Side-chain swaps in a nanobody against a Methylocystis cupin

The target is a Cupin 2 conserved barrel domain-containing protein from Methylocystis, or possibly one domain of it: MPRRQNRRSDRFVDRERLLAAMGGCRETIAREQARMEISGPLYFSSSTVLAAIDGLALMLTGRRDYFHLTGHGVHEGNAVEGRKPMLATRNLFANVPERLIDEEITILVEFPGARIERIVSTGQASQPGFWCDQEQAEWVVLLRGSAGLLFEGEAAPRSLRPGDYVEIPAHARHRVEWTDANEATVWLAVHVGGKAG

The starting binder is a nanobody (VHH): EVKLVESGGGLVQPGGSLRLSCAASGRSISGLSLGWYRQTPGKQRDLVAGITSTGGAGYGDSVKGRFTISRDNTKNTVYLQMNSLKPEDTAVYYCAAGDTDSRLEFEFDYWGQGTQVTVSS

Predicted structure:
Amino acid sequence: MPRRQNRRSDRFVDRERLLAAMGGCRETIAREQARMEISGPLYFSSSTVLAAIDGLALMLTGRRDYFHLTGHGVHEGNAVEGRKPMLATRNLFANVPERLIDEEITILVEFPGARIERIVSTGQASQPGFWCDQEQAEWVVLLRGSAGLLFEGEAAPRSLRPGDYVEIPAHARHRVEWTDANEATVWLAVHVGGKAG
Amino acid sequence: EVKLVESGGGLVQPGGSLRLSCAASGRSISGLSLGWYRQTPGKQRDLVAGITSTGGAGYGDSVKGRFTISRDNTKNTVYLQMNSLKPEDTAVYYCAAGDTDSRLEFEFDYWGQGTQVTVSS
Repeated sequence: MPRRQNRRSDRFVDRERLLAAMGGCRETIAREQARMEISGPLYFSSSTVLAAIDGLALMLTGRRDYFHLTGHGVHEGNAVEGRKPMLATRNLFANVPERLIDEEITILVEFPGARIERIVSTGQASQPGFWCDQEQAEWVVLLRGSAGLLFEGEAAPRSLRPGDYVEIPAHARHRVEWTDANEATVWLAVHVGGKAG
Repeated sequence: EVKLVESGGGLVQPGGSLRLSCAASGRSISGLSLGWYRQTPGKQRDLVAGITSTGGAGYGDSVKGRFTISRDNTKNTVYLQMNSLKPEDTAVYYCAAGDTDSRLEFEFDYWGQGTQVTVSS
């Protein structure tokens, strides 16, 4: 039987597990701080750890105050909002890798029933004989590079250039025939409809 | 580690339907990619279907719209609905799961023991 692959990508991070561990640690530190000398080195050092945890929470959830809303480390069903605003301006072209073994997919924002992703390709294509067939409809725009997108039943791939966008209905079979071999291709994909599990 | 157990296989007439289920235990599947492979004696395993952690599905050419993969994260189960079955679909079907998520290909780390599907008159 194949063993777990040791590939590196932020999309492979178990965010729920990571947040749970961070919350437990944060709660313990905050509780023990009540017993520490406020001007002492232990209080200062532990406060730095709390700030680092909150910084990572911002990266993972879009909210630096993620652990502040209800009891530290306790995840209560407070605010079932499907949207969390970005706290800072970001640029889709920042930190675009120019060479990748596999595509880089970054979830930019996720709501109930909708997900927005940045996809970076550096020459990857669908494995032979593979067709995507998705429950959610997808609206995708190519922002940099180029790609060939083939729909089942069409005679040739559609050649996409920056600014081209395509609505892919739910269950429309398609595949990525090629992506630009000479520069990174940056896609913005919006998935809507259906309930992600 | 996740343990995968397939069920729903059996003998069916050509043109018939079956629904395979794969129950996972030990871990939630909500962060995993899932899939089905099949193997006939003496041949390498064929990818039948895969589904990403977010519901993106893909299928091998050999099933050409006859099969549908789905997942139910609340029941920790992945399904394969097989319609319009043909004798060439006869194989052992394996459920699989992986920590790797990709819209272009599927790679799996965990495997079930398999369930036999036989399509014969």

At the site, binder A57 and Y59 in CDR2 and framework D61 pair backbone to backbone with target D133, W131 and G129. CDR3 lies against the target around E103 and from Q124 to F130. Numbering runs sequentially along each chain, without an antibody scheme. Every structure here is computed, and every effect on binding is a prediction model's judgement of the interface, with nothing measured.

Problem 1. Binder Y110, in CDR3, only grazes target R4. What does Y110S do?

Solution. It comes out level with the start in the prediction. Serine finds no lasting contact, the pose shifts, and binder L47 meets target Q127. The ring appears dispensable, and the start remains the running best.

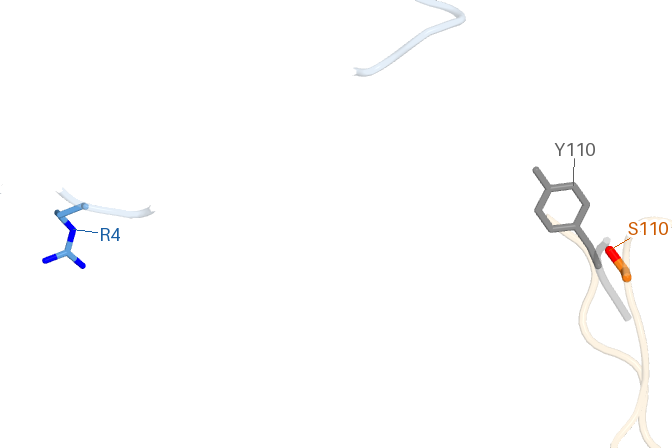
Y110S beside target R4, with the old side chain gray, the new one orange and target residues blue. In every panel, a dashed line is a polar contact in that particular model; the description keeps to bonds found in a majority of the models.

Problem 2. Binder E107, in CDR3, forms a salt bridge with target R7. What follows from shortening it with E107D?

Solution. The prediction hardly moves. Aspartate loses the bridge, which suggests that this pairing contributes little.

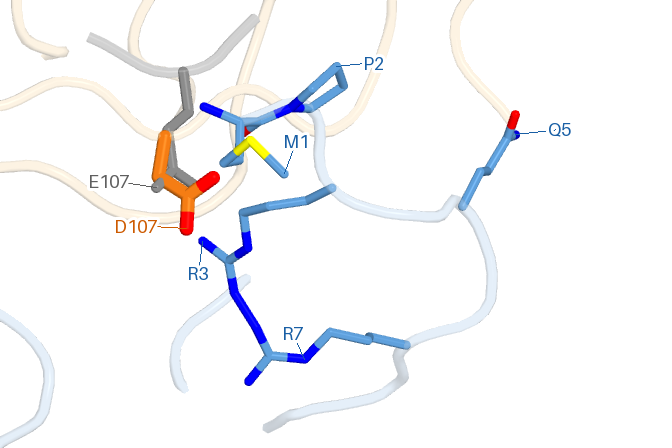
E107D with target M1, P2, R3, Q5 and R7.

Problem 3. In the binder's CDR2, T54 rests against target R115, and G58 skims target F130 to D133. How does T54P+G58H fare?

Solution. It comes out far behind in the prediction, and the binder cannot be placed reliably. Proline may distort the loop, or histidine may crowd the paired backbones, but the trial cannot separate them.

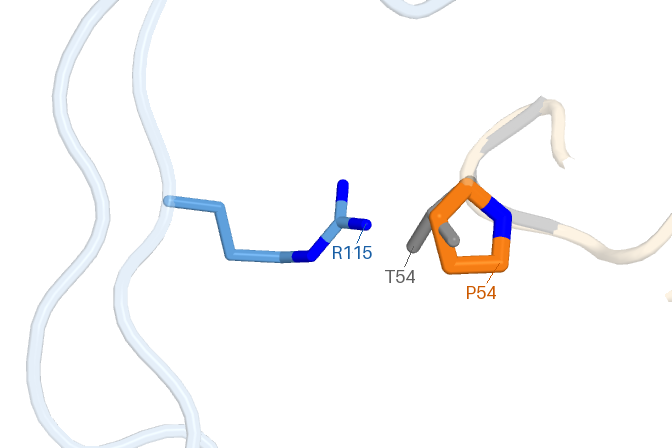
T54P near target R115, with the variant laid onto the earlier pose.

Problem 4. Binder G58 lies along target F130 to D133, while D99 in CDR3 brushes target R4 and F12. What about G58A+D99T?

Solution. The pair falls behind the running best in the prediction. No dependable pose emerges, so contacts cannot show whether one swap or the combination is responsible.

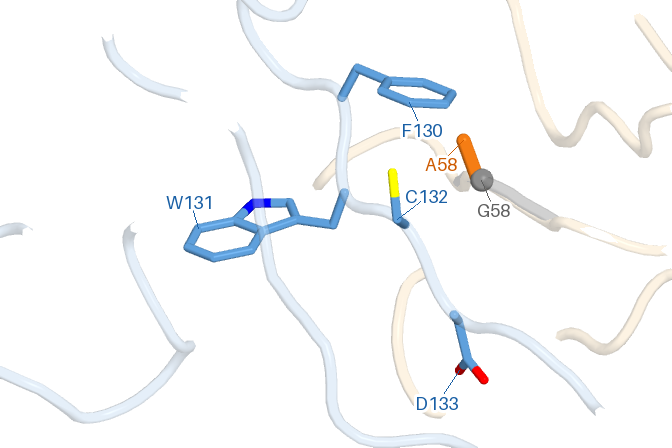
G58A beside target F130 to D133, with the variant laid onto the earlier pose.

Problem 5. Binder L104, in CDR3, nestles among target E103, Q124, A125, S126 and V176, and its backbone bonds to that of target Q127. What happens with L104N?

Solution. The prediction puts it behind, with the binder's placement uncertain. Asparagine is close to leucine in size but polar, so it probably makes a poor substitute in this packed spot.

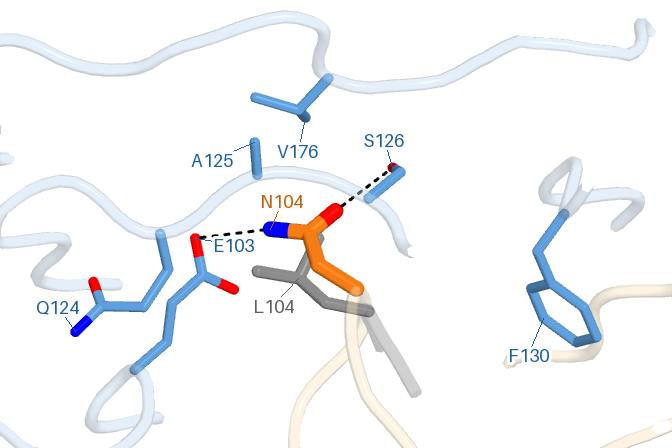
L104N among target E103, Q124, A125, S126, F130 and V176.

Problem 6. Binder G58 makes only light contact with target F130 to D133. How does G58F compare?

Solution. It too comes out behind in the prediction, without a trustworthy pose. A bulky ring between binder A57 and Y59 plausibly disturbs their backbone bonds to the target.

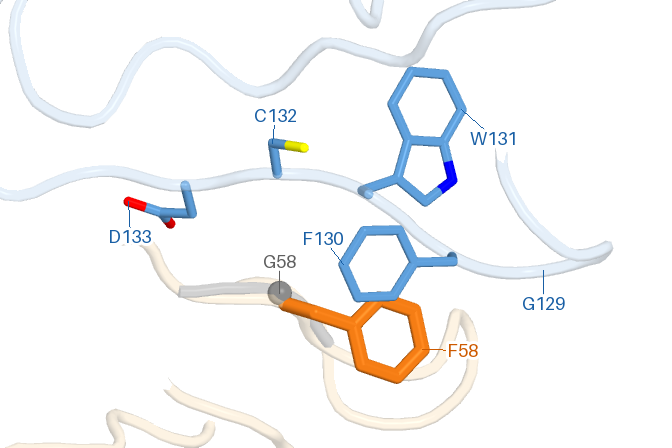
G58F beside target G129 to D133, with the variant laid onto the earlier pose.

Problem 7. Binder D99 sits just within reach of target R4 and F12. Does lengthening it with D99E matter?

Solution. Predicted binding is about the same. The pose shifts and glutamate holds no steady partner, so the extra length seems to offer nothing.

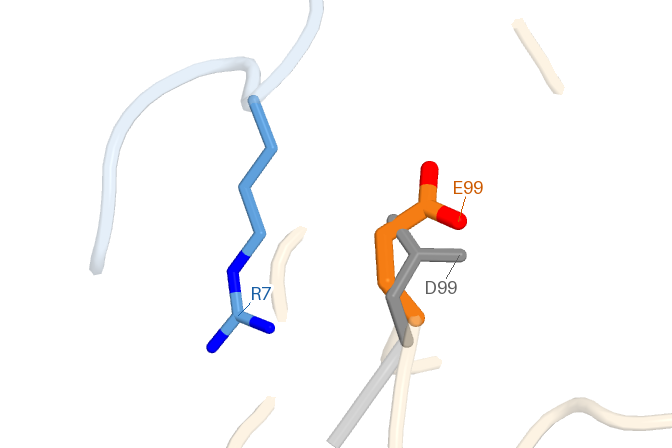
D99E near target R7, with the old binder laid onto the new pose.

Problem 8. Binder E105, in CDR3, lies against target Q127 and near the acidic target D102. What does E105Q bring?

Solution. It comes out ahead in the prediction and becomes the running best. Glutamine still touches target Q127 and hydrogen-bonds to the backbone of target A125. Elsewhere, binder K64 gains a salt bridge with target E152, while binder L104 loses touch with target S126. The likely benefit is that a neutral amide of similar shape removes repulsion and supplies a hydrogen-bond donor.

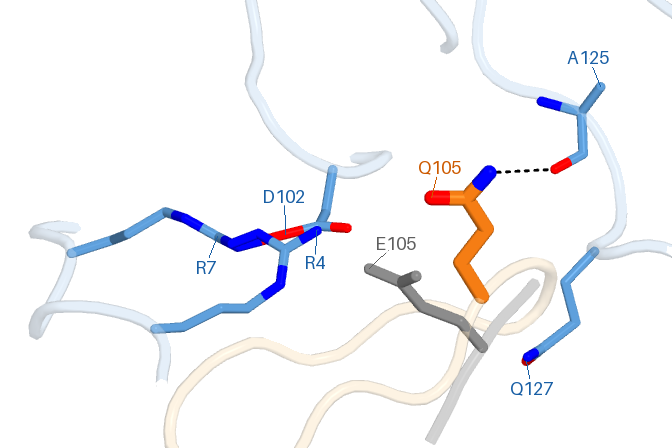
E105Q with target R4, R7, D102, A125 and Q127.

Problem 9. Binder G56, in CDR2, has no regular partner on the target. With E105Q in place, where does G56R land?

Solution. Ahead in the prediction, so the running best now carries G56R+E105Q. Arginine forms salt bridges with target E117 and E138 and a hydrogen bond with target H191. These apparently outweigh both the nearby positive charge of target R115 and the loss of a bridge between binder D61 and target R173.

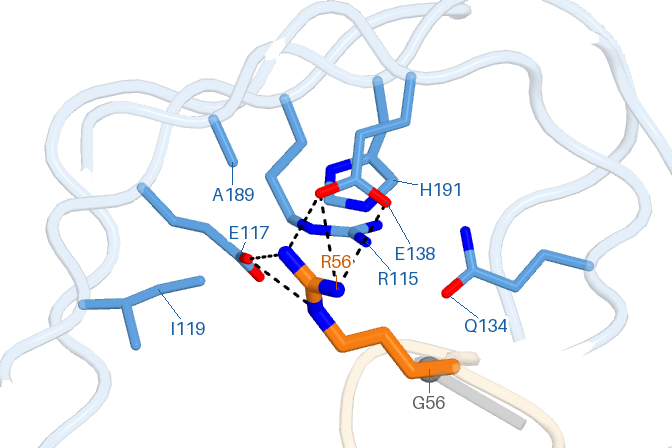
G56R with target R115, E117, E138 and H191.

Problem 10. Binder R56 engages target E117, E138 and H191 close to target R115, and T100 in CDR3 now leans on target D102. What comes of R56Y+T100R?

Solution. The pair moves ahead in the prediction, and both swaps join E105Q in the running best. Tyrosine lies against target I105, E117, Q134 and H191, hydrogen-bonding to E117 and H191. Binder R100 adds a salt bridge to target D102, while binder R103 loses its packing against target E103 but keeps their salt bridge. An uncharged ring beside target R115 and a positive charge beside target D102 both make chemical sense, though neither can be credited alone.

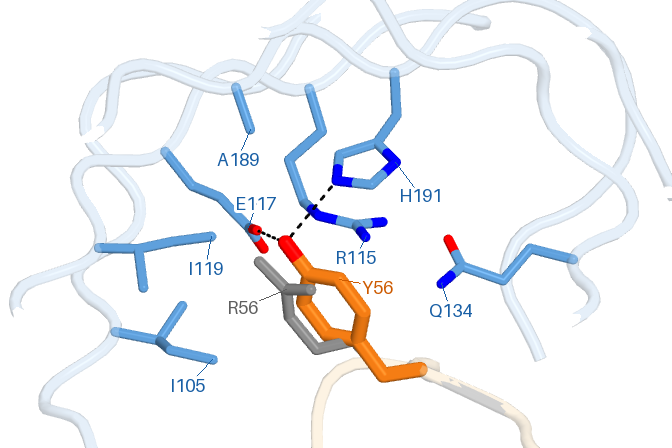
R56Y among target I105, R115, E117, Q134 and H191, with the old binder laid onto the new pose.

Problem 11. In CDR3, binder R103 bridges to target E103 and lies across target I105 and I119, while binder D109 touches target R3. How does R103V+D109W do?

Solution. The prediction leaves it far behind. Valine only grazes the target, tryptophan finds no stable contact, and binder T54 loses a backbone hydrogen bond to target R115. Losing arginine's reach and charge is a plausible cause, but the tryptophan may also cost something.

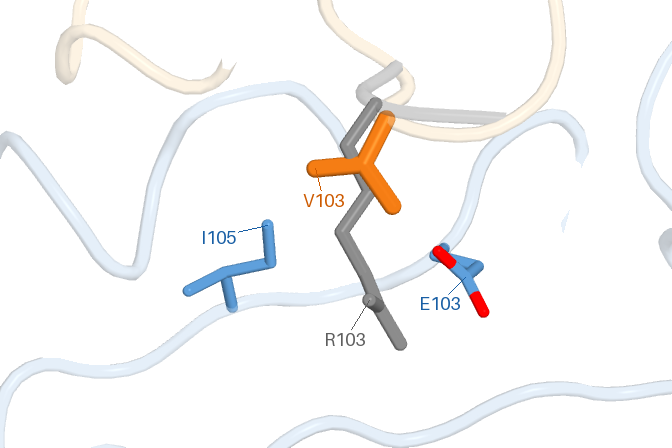
R103V near target E103 and I105, with the old binder laid onto the new pose.

Problem 12. Binder G58 still skims target F130 to D133. What does G58A do by itself?

Solution. It draws level in the prediction and is not kept. Alanine touches the target lightly, and binder F106 loses contact with target F130. A methyl group seems to fit. This does not pin trial 4 on D99T, because the surrounding design has changed.

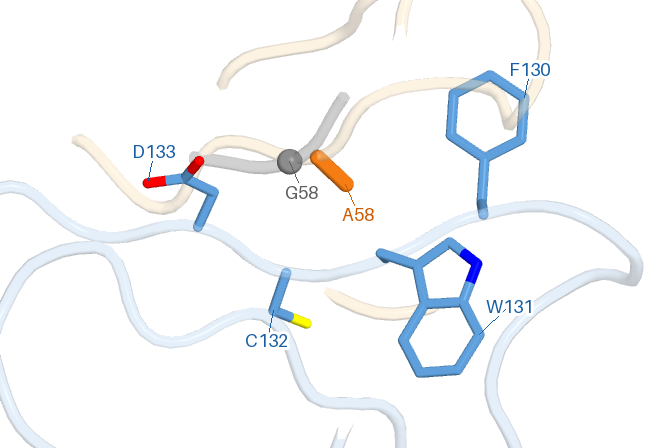
G58A beside target F130, W131, C132 and D133.

Problem 13. Binder Y59 pairs its backbone with target W131 and rests on target D133. What is the effect of Y59F?

Solution. The prediction is essentially unchanged. Phenylalanine preserves both contacts, so the hydroxyl looks unnecessary.

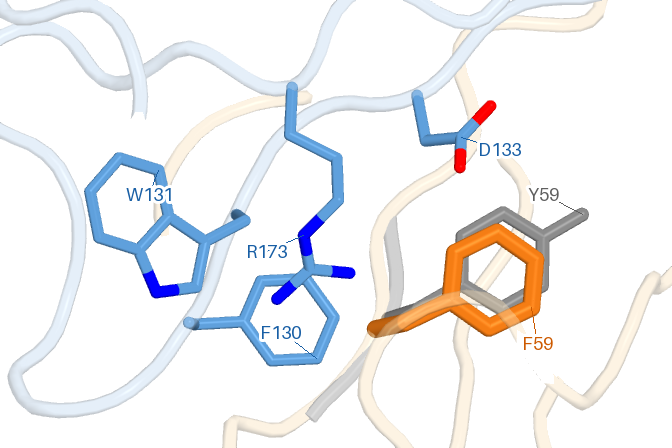
Y59F with target F130, W131, D133 and R173.

Problem 14. Binder G55, in CDR2, has no lasting target contact, and binder D99 brushes target F12. Where does G55N+D99Y stand?

Solution. It ties with the running best in the prediction. Asparagine finds no partner and tyrosine merely brushes the same target residue. A new salt bridge from binder E107 to target R11 brings no evident gain.

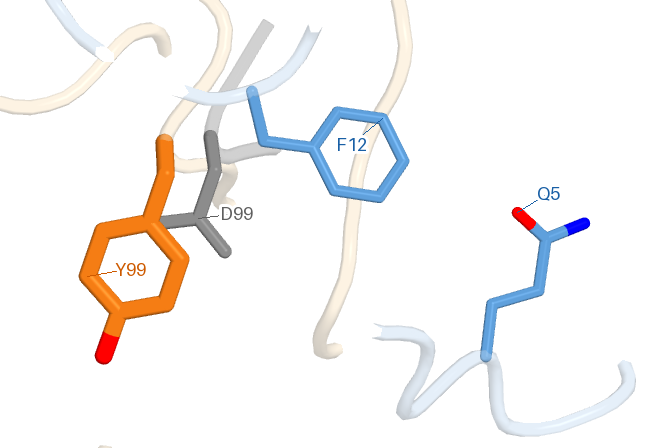
D99Y near target Q5 and F12.

Problem 15. Binder G31, in CDR1, makes no consistent contact with the target. What does G31N change?

Solution. Very little in the prediction. Asparagine also stays unengaged, and the loss of binder T54's backbone bond to target R115 appears tolerable.

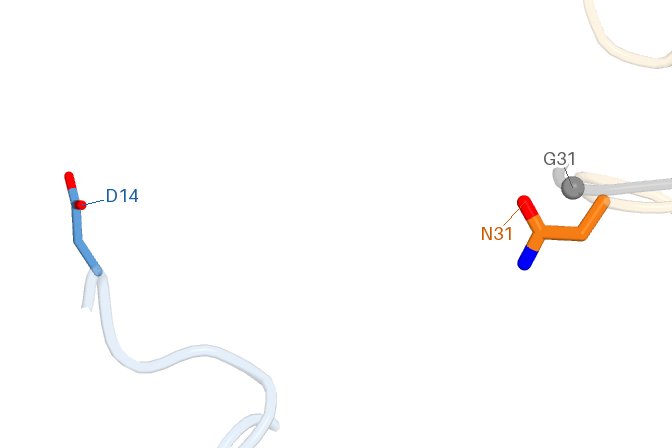
G31N with target D14.

Problem 16. Binder L104 sits among target E103, Q124, A125, S126 and V176. How does L104F fare there?

Solution. It comes out behind in the prediction. Phenylalanine keeps leucine's contacts, but binder R103 lifts off target I105 and I119, and binder Q105 loses its bond to target A125. The larger ring probably fits at its neighbours' expense.

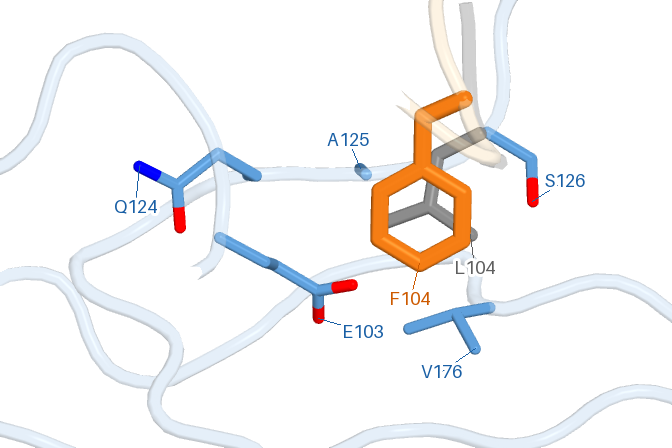
L104F among target E103, Q124, A125, S126 and V176.

Problem 17. Binder D109 rests against target R3. What happens with D109S?

Solution. The two designs are on a par in the prediction. Serine gives up the contact, which suggests that losing it was not the main trouble in trial 11.

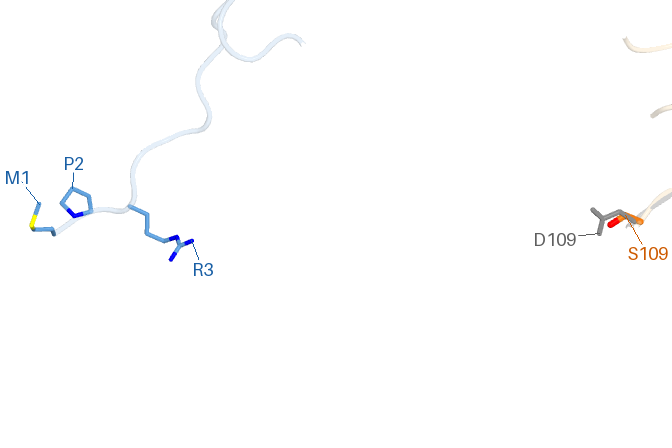
D109S near target M1, P2 and R3.

Problem 18. Binder R27, in CDR1, has no steady target partner, and binder D99 lightly touches target F12. What about R27E+D99G?

Solution. It comes out neither ahead nor behind in the prediction. Neither new residue engages the target, although binder R100 loses its packing against target D102. Both swapped positions seem peripheral.

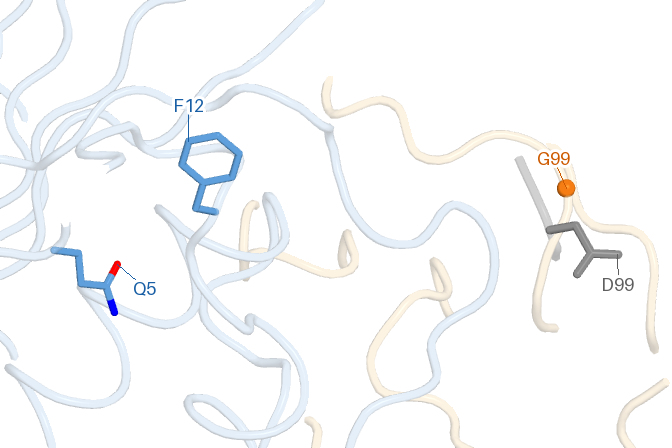
D99G near target Q5 and F12.

The best design overall is that of trial 10, which differs from the start by G56Y+T100R+E105Q. It comes out far ahead of the start in the prediction, with a confidently modelled interface: EVKLVESGGGLVQPGGSLRLSCAASGRSISGLSLGWYRQTPGKQRDLVAGITSTGYAGYGDSVKGRFTISRDNTKNTVYLQMNSLKPEDTAVYYCAAGDRDSRLQFEFDYWGQGTQVTVSS

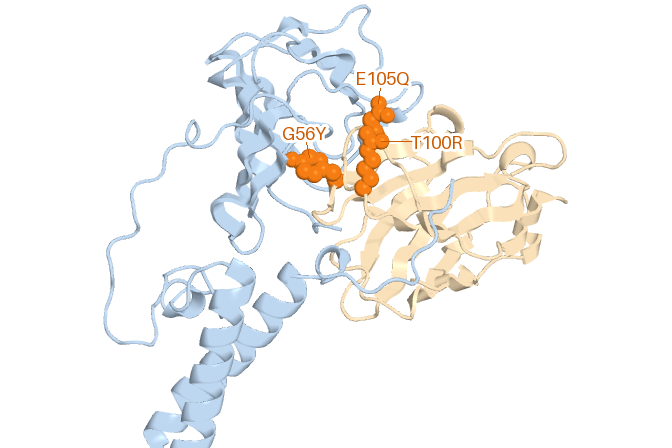
The whole final complex, with the target pale blue, the binder pale orange and side chains that differ from the start as orange spheres.

What, then, does this target want from a binder? In and beside CDR2, the predictions favor backbone pairing through binder positions 57, 59 and 61, with a small residue at 58. At binder position 56 they favor a side chain that reaches target E117 and H191. Arginine does so, and the best design uses tyrosine, which combines packing with hydrogen bonds.

In CDR3, the predictions favor leucine at 104 and neutral glutamine at 105. The best design also sets binder R100 and R103 against the acidic target D102 and E103, although neither arginine is tested alone. Binder positions 27, 31, 55, 107 and 110 tolerate the swaps tried without predicted gain, as does 99 in most cases, and 109 accepts serine.

The predictions argue against an acid at binder position 105, a bulky ring at 58, and a polar or larger residue at 104. Proline at 54, valine at 103 and tryptophan at 109 also deserve caution, though each appears only within a pair that falls far behind.